# Designing a minibinder for DprA

The target is DNA processing protein DprA from Sutterella, possibly a single domain of it.

Target sequence: MPGLTPEALFKLLPEDVRILARDDADYPSAFALLKDAPEVLVCEGDPTLLECEATVSIVGSRNASEARTASTFEAAQGLAERGFTVVSGLAAGIDRAAHEGALAARRPSGAVGRTAAVLGTPLAAPWPEENAELARRIARDGVLLSEAPQAAGLSFTPEARTASLHARNRLVAALGRGTLVMAAESGSSTLIEARAALALGKTVLIWHEAAGDSGARELLDEYRESPERVRVVASADEVAELLSPWQEVWWL

Starting binder sequence: MERLDPEQRRFLKALLMGIIALEASGQNSPEVRSLAAKLRSLAKNPDRATPEELAEARREFDEIARRL

Predicted structure:
Amino acid sequence: MPGLTPEALFKLLPEDVRILARDDADYPSAFALLKDAPEVLVCEGDPTLLECEATVSIVGSRNASEARTASTFEAAQGLAERGFTVVSGLAAGIDRAAHEGALAARRPSGAVGRTAAVLGTPLAAPWPEENAELARRIARDGVLLSEAPQAAGLSFTPEARTASLHARNRLVAALGRGTLVMAAESGSSTLIEARAALALGKTVLIWHEAAGDSGARELLDEYRESPERVRVVASADEVAELLSPWQEVWWL
Amino acid sequence: MERLDPEQRRFLKALLMGIIALEASGQNSPEVRSLAAKLRSLAKNPDRATPEELAEARREFDEIARRL
Repeated sequence: MPGLTPEALFKLLPEDVRILARDDADYPSAFALLKDAPEVLVCEGDPTLLECEATVSIVGSRNASEARTASTFEAAQGLAERGFTVVSGLAAGIDRAAHEGALAARRPSGAVGRTAAVLGTPLAAPWPEENAELARRIARDGVLLSEAPQAAGLSFTPEARTASLHARNRLVAALGRGTLVMAAESGSSTLIEARAALALGKTVLIWHEAAGDSGARELLDEYRESPERVRVVASADEVAELLSPWQEVWWL
Repeated sequence: MERLDPEQRRFLKALLMGIIALEASGQNSPEVRSLAAKLRSLAKNPDRATPEELAEARREFDEIARRL
């Protein structure tokens, strides 16, 4: 099988791409929550963004309306300005808008807002292809993570790529202190990702424009007796208040 | 006793990544399972791993890949 030799794998990774095993200091500590945490993953950029700052996972449809993507951009920008690392999956639609919004933020220091992308494909082959330039921007100003096989000889059928992209979503869910849902229809992978976050004990926040979406209504109905677990929010300020890292500093 | 240097530790992780890719592609022969267990053990305790063990694991990987 071409591309499966150790030398081929090693040559495909630039020197500044890190290979992280579970025992490495920069392996994301959030993955301890997962039963199926990656044994190894590759990282390009600065993984300390996931440990040192508040994180928020932003998820939604690949085919969301222009209104929804605009709201996502603005919410992500506002959260990044407030020091959050915006985590998403580099997909079309909501994910792209979340990353772009974060990168448009300017922190008080003048630095670019921070974002992390979890890929379901090799770092050298971001998907979708139109997001390849965005991936390079994120590697420069944030961090890219991938558990996908990096060998050039491993081909992705459409089915295998879909499965890898779905598996990636559990990593996005794990990295955020909570998950902000910007667009979710019934039966969507967005709902699966939101439920993964809930199963890890995290809060899911439904953007107010998404509260009427069929999938978002399913979650709100399911959790109506536990409103602290699934809540509607209307602003970046609300998201930041609910997910602020200073809430981890207990007043004991 | 020699310890792995940083380049050798990176190569150990690359071998582990490679065996995981073989497992994901459905390659689950006794040889793959044996090498996978060895690589997982070495990667979990890299301070105890030796260059000789790494070289042996590399040869085992190459043999498996050649037969595929």

Every structure here, and every gain, loss or lack of change in affinity, is computed rather than measured.

## Candidate 1

What happens with serine in place of the binder's Met17, methionine in place of Ile20 and asparagine in place of Arg58? Met17 rests against target Val40 and Gln150, Ile20 against target Glu39 and Val40, and Arg58 forms a salt bridge with target Glu7.

Predicted affinity decreases sharply, and the binder can no longer be placed reliably. Losing both nonpolar packing and a charge pair may be responsible, though no single substitution can be blamed.

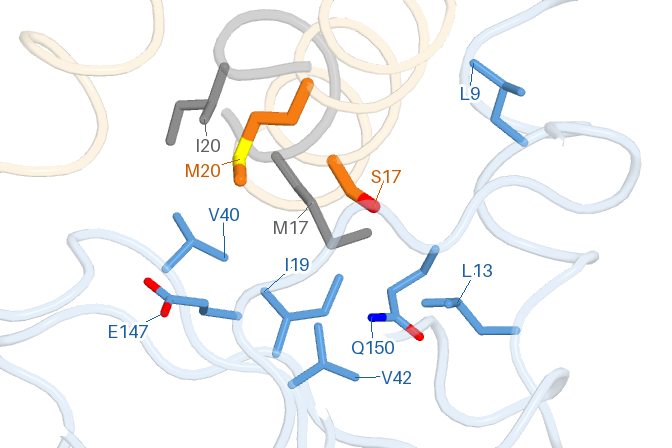
Serine in place of Met17 and methionine in place of Ile20 (old side chains gray, new orange), with target residues including Val40, Val42 and Gln150 in blue. Only one of the repeated predictions is pictured each time, with dashes for its possible hydrogen bonds; the text counts only contacts that most of the models share.

## Candidate 2

The binder's Phe11 lies against target Pro6 and Phe10, its Gln27 has no lasting contact, and its Lys44 grazes target Asp23. How does it fare with leucine, glutamate and leucine in their respective places?

Its predicted affinity decreases. The binder sits differently, with Leu11 against target Met1 and the other two unengaged. The aromatic ring may have helped to seat the first helix.

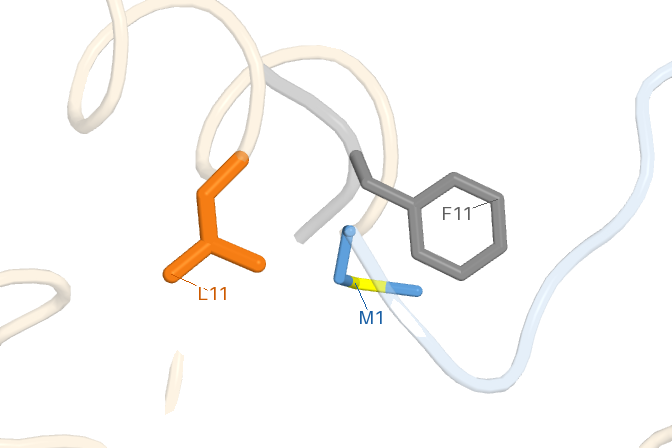
Leucine in place of Phe11 near target Met1, with the old binder overlaid on the new pose.

## Candidate 3

What about valine in place of Ala14, methionine in place of Leu15 and methionine in place of Ala21? Ala14 just reaches target Leu9, Phe10 and Ile19, Leu15 presses on target Pro6, and Ala21 brushes target Pro149 and Leu154.

Predicted affinity is about the same. Val14 packs against the same trio, Met15 keeps target Pro6, and Met21 meets target Pro149 and Ala151, while binder Phe61 loses target Thr5. Gains and costs may cancel.

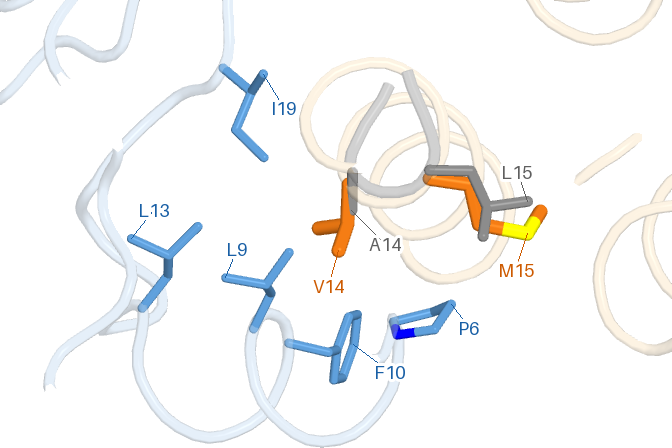
Valine in place of Ala14 and methionine in place of Leu15, near target Pro6, Leu9, Phe10 and Ile19.

## Candidate 4

Does arginine in place of Lys38, a second-helix residue with no stable target contact, make a difference?

The substitution leaves predicted affinity essentially unchanged. Arginine keeps the positive charge and finds no partner either, which probably explains the result.

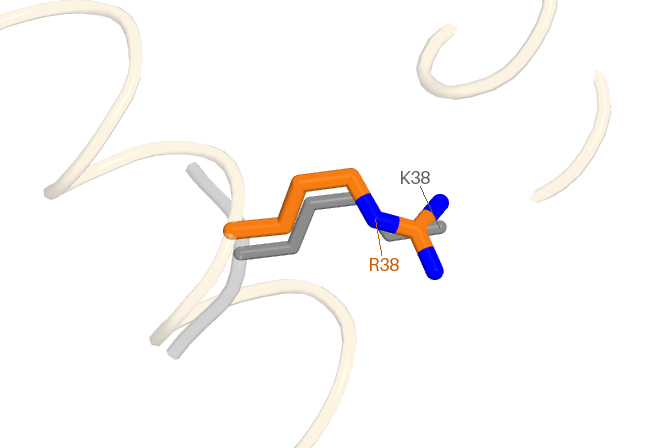
Arginine in place of Lys38, with no target residue close enough to show.

## Candidate 5

What follows from methionine in place of Gln27, histidine in place of Arg40 and glutamate in place of Phe61? Gln27 is an unengaged loop residue, Arg40 packs and pairs with target Glu39, and Phe61 covers target Thr5 and Pro6.

There is a large decrease in predicted affinity, and no dependable binding arrangement emerges. Mostly neutral histidine would poorly replace a salt bridge, and glutamate would bring charge to a nonpolar contact; either could contribute.

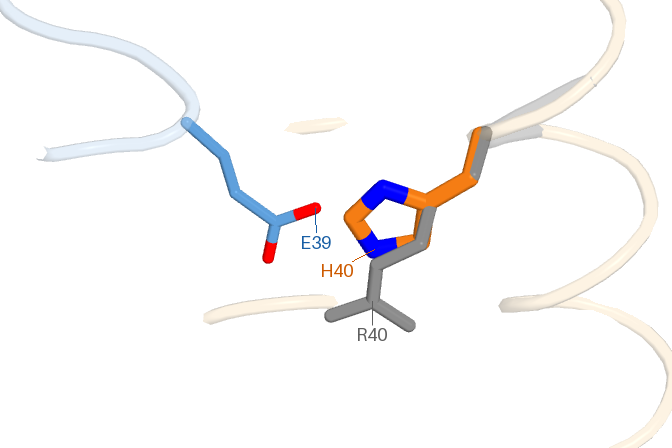
Histidine in place of Arg40 near target Glu39, with the candidate overlaid on the earlier pose.

## Candidate 6

The binder's Arg48 sits in a loop without a regular target partner. What does glutamate in its place do?

Predicted affinity holds about level. Glu48 is equally unengaged, so the reversed charge probably lies too far from the interface to matter.

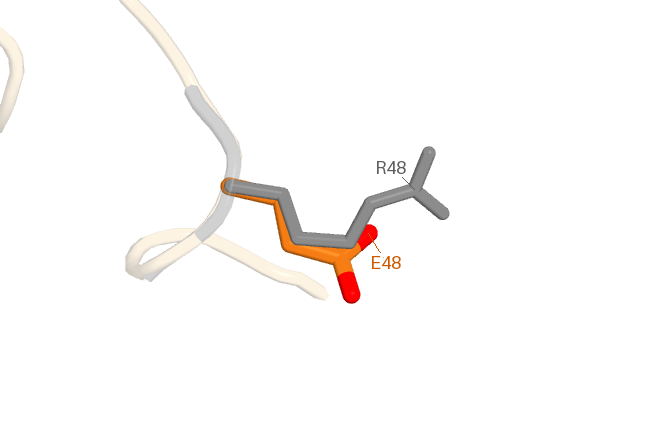
Glutamate in place of Arg48, with no target residue near enough to draw.

## Candidate 7

How does glutamine serve in place of Met17, which packs from the first helix onto target Val40 and Gln150?

Predicted affinity decreases. Gln17 retains both contacts and even adds a hydrogen bond to the backbone of target Ala148. That bond may not repay the cost of removing a polar amide from water at a spot suited to methionine.

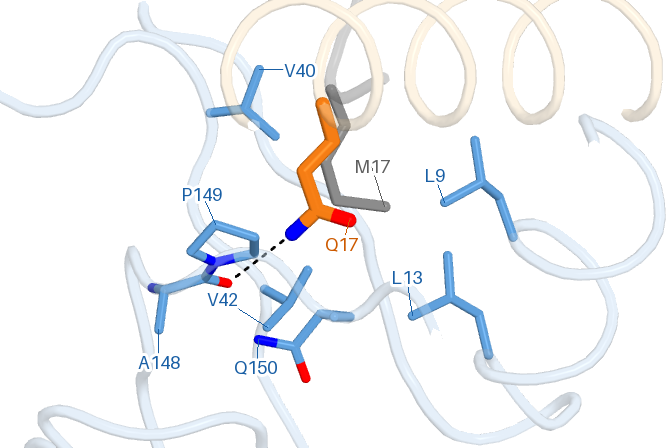
Glutamine in place of Met17, near target Val40, Val42, Ala148 and Gln150.

## Candidate 8

The binder's Arg10 leans on target Phe10 and hydrogen-bonds to the target backbone at Pro14 and Val17. What comes of tyrosine in its place?

Little changes in predicted affinity. Tyr10 gives up those contacts for packing against target Ile19, and binder Lys13, Met17 and Ala24 also gain packing, which plausibly offsets the lost hydrogen bonds.

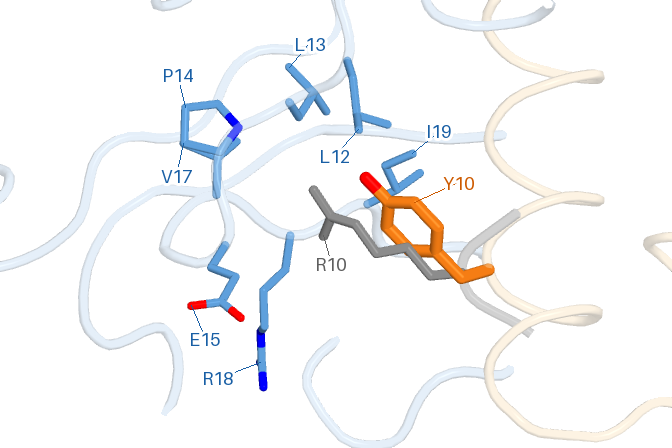
Tyrosine in place of Arg10, near target Pro14, Val17 and Ile19.

## Candidate 9

What is the effect of isoleucine in place of Gln27, histidine in place of Asn28 and isoleucine in place of Pro46, all loop residues lacking persistent target contacts?

Together they decrease predicted affinity, and the binder docks differently. None of the new residues engages the target, so direct contacts offer no explanation. Altered loops might shift the helices.

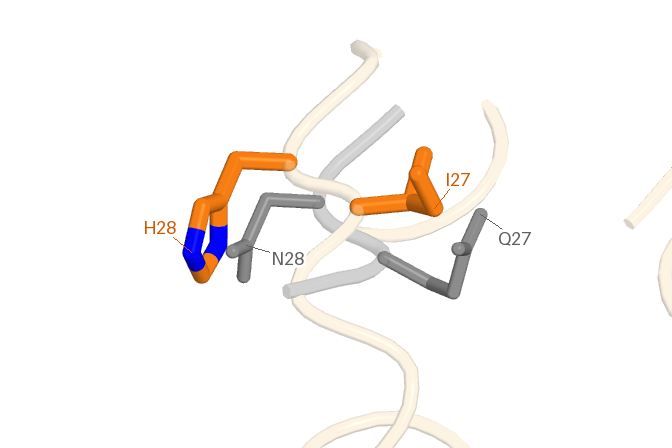
Isoleucine in place of Gln27 and histidine in place of Asn28, with the old binder overlaid on the new pose and no target residue nearby.

## Candidate 10

What if the binder has leucine in place of Lys13, asparagine in place of Met17 and histidine in place of Asp62? Lys13 packs against target Ile19, hydrogen-bonds to its backbone and pairs with target Asp24. Met17 contacts target Val40 and Gln150, and Asp62 sits near the target's like-charged Glu7.

Predicted affinity decreases. Leu13 touches target Ile19 and Ala21 but loses both polar links. Asn17 trades packing for a hydrogen bond to target Gln150's backbone, and His62 meets target Pro6. The losses probably outweigh any relief from repulsion.

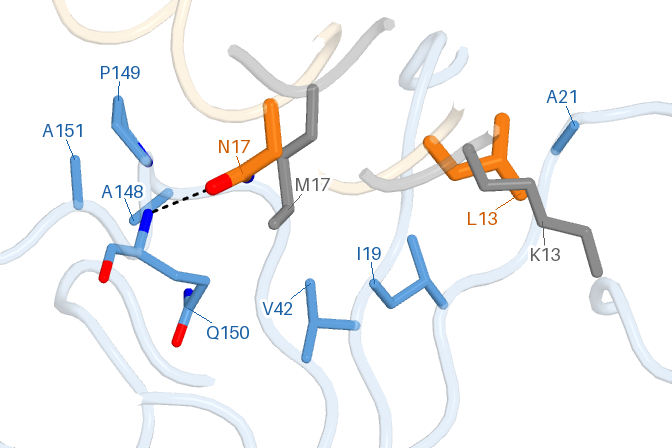
Asparagine in place of Met17 and leucine in place of Lys13, near target Ile19, Ala21 and Gln150.

## Candidate 11

The binder's Ile20 packs against target Glu39 and Val40, while its Ser25 and Lys44 skim target Met1 and Asp23, respectively. How do arginine, tryptophan and threonine perform in those three places?

The result is a decrease in predicted affinity. Arg20 forms a salt bridge with target Glu39, Trp25 lies against target Met1 and Leu154, and Thr44 still skims target Asp23. The new contacts may not make up for isoleucine's lost packing.

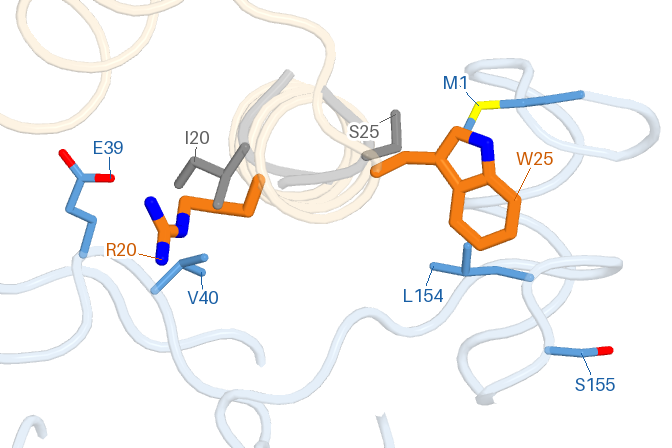
Arginine in place of Ile20 and tryptophan in place of Ser25, near target Met1, Glu39, Val40 and Leu154.

## Candidate 12

What does arginine do in place of Lys13, the partner of target Ile19 and Asp24?

It decreases predicted affinity. The packing, backbone hydrogen bond and salt bridge all remain, so the contacts do not explain why. Arginine's broader tip may fit less comfortably.

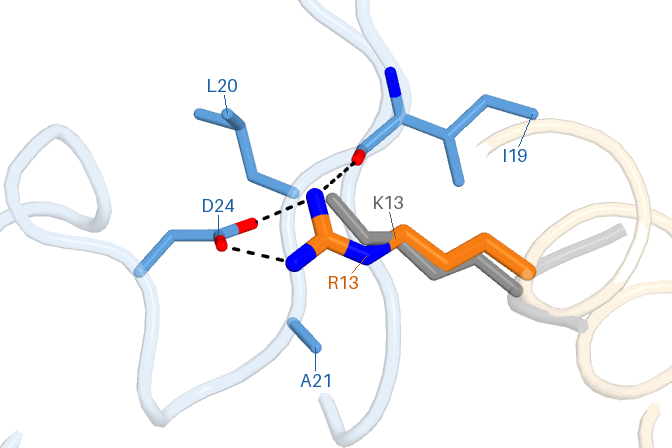
Arginine in place of Lys13, near target Ile19, Ala21 and Asp24.

## Candidate 13

How does arginine in place of Lys13 fare alongside alanine in place of Ile20 and tyrosine in place of Phe61? Lys13 engages target Ile19 and Asp24, Ile20 target Glu39 and Val40, and Phe61 target Thr5 and Pro6.

Predicted affinity decreases greatly. Arg13 keeps the salt bridge but loses the backbone hydrogen bond, and Ala20 makes no lasting contact. Tyr61 adds packing and a backbone hydrogen bond at target Leu4. Shortening residue 20 may compound the cost of Arg13.

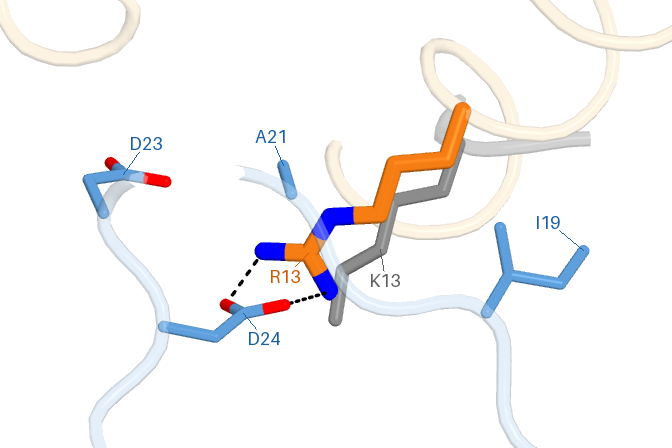
Arginine in place of Lys13, near target Ile19, Ala21, Asp23 and Asp24.

## Candidate 14

The working design is still the starting sequence. What happens with tyrosine in place of Ala14, glycine in place of Ala36 and valine in place of Ala43? Ala14 lightly touches target Leu9, Phe10 and Ile19, Ala36 has no regular partner, and Ala43 grazes target Asp23.

Predicted affinity increases, and all three substitutions enter the working design. Tyr14 packs against target Leu9, Phe10, Leu13 and Ile19, and binder Met17 gains target Val42. Gly36 stays unengaged, while Val43 only brushes target Ala21. The ring probably fills a hydrophobic space that alanine leaves open, although it is not tested alone.

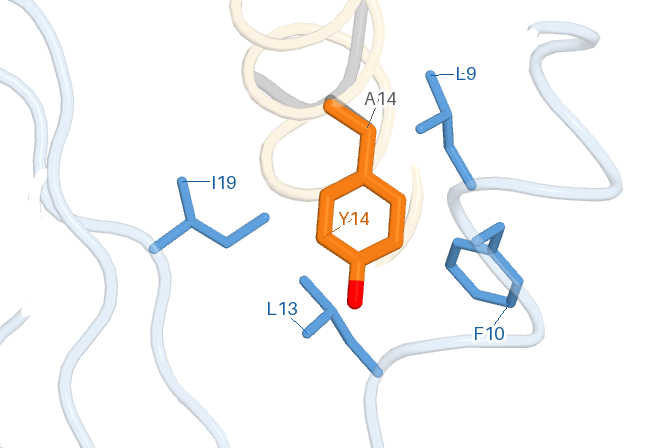
Tyrosine in place of Ala14, near target Leu9, Phe10, Leu13 and Ile19.

## Candidate 15

What about methionine in place of Phe61, which reaches target Thr5 and Pro6 from the third helix?

This substitution increases predicted affinity and joins the working design. Met61 keeps only target Pro6, which binder Ala65 now also touches. Binder Lys13 gains target Ala21, while Tyr14 loses target Leu13. A flexible nonpolar chain may let the helices settle better than the rigid ring does.

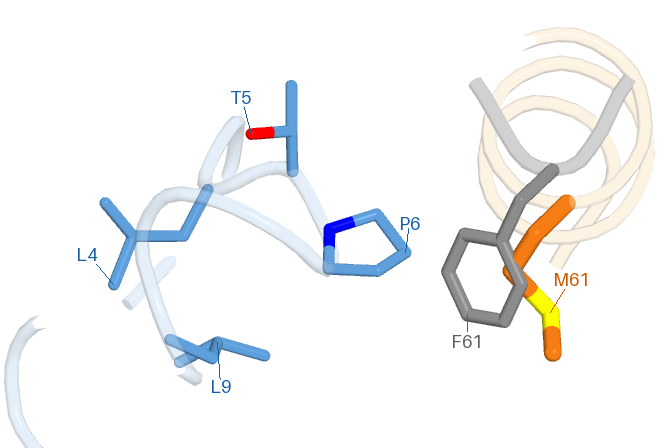
Methionine in place of Phe61, near target Leu4, Thr5, Pro6 and Leu9.

## Candidate 16

The binder's Met17 now nestles against target Val40, Val42 and Gln150. How does histidine do in its place?

Predicted affinity decreases steeply. His17 contacts target Val40, Pro149 and Gln150 and hydrogen-bonds to the last one's backbone, but misses target Val42. Other losses include the salt bridge from binder Lys44 to target Asp23. A rigid, polar ring probably fits this site poorly and disturbs the surrounding interface.

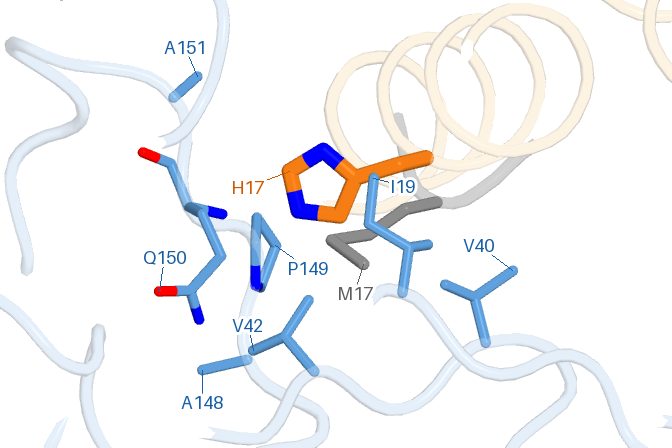
Histidine in place of Met17, near target Val40, Val42, Pro149 and Gln150.

## What this target wants from a binder

Candidate 15 is the best design, with far higher predicted affinity than the start and a confidently modelled interface. It carries tyrosine in place of Ala14, glycine in place of Ala36, valine in place of Ala43 and methionine in place of Phe61.

Final binder sequence: MERLDPEQRRFLKYLLMGIIALEASGQNSPEVRSLGAKLRSLVKNPDRATPEELAEARREMDEIARRL

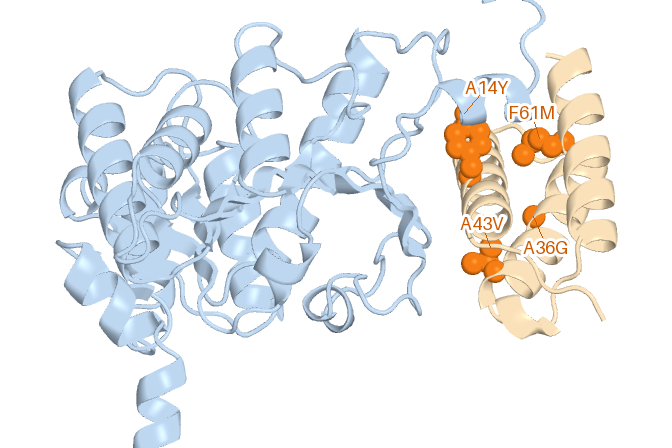
The final complex, with the target pale blue, the binder pale orange and the side chains that differ from the start as orange spheres.

The predictions favor a first helix rich in nonpolar packing: Phe11 against target Phe10, Tyr14 over target Leu9, Phe10 and Ile19, Met17 against target Val40, Val42 and Gln150, and Ile20 alongside target Glu39. Evidence is firmest for Met17, since the others change only in combinations. On the third helix, methionine is preferred to phenylalanine at position 61, facing target Pro6.

Around this core, the favored design pairs positive side chains with acidic ones: Lys13 with target Asp24, Arg40 with target Glu39, Lys44 with target Asp23 and Arg58 with target Glu7. Binder position 13 prefers lysine even to arginine, whereas position 10 accepts arginine or tyrosine.

The predictions argue against polar residues at binder position 17, even those that add a hydrogen bond. More tentatively, they disfavor a small or charged residue at 20, a charge at 61, and changing several loop residues at once.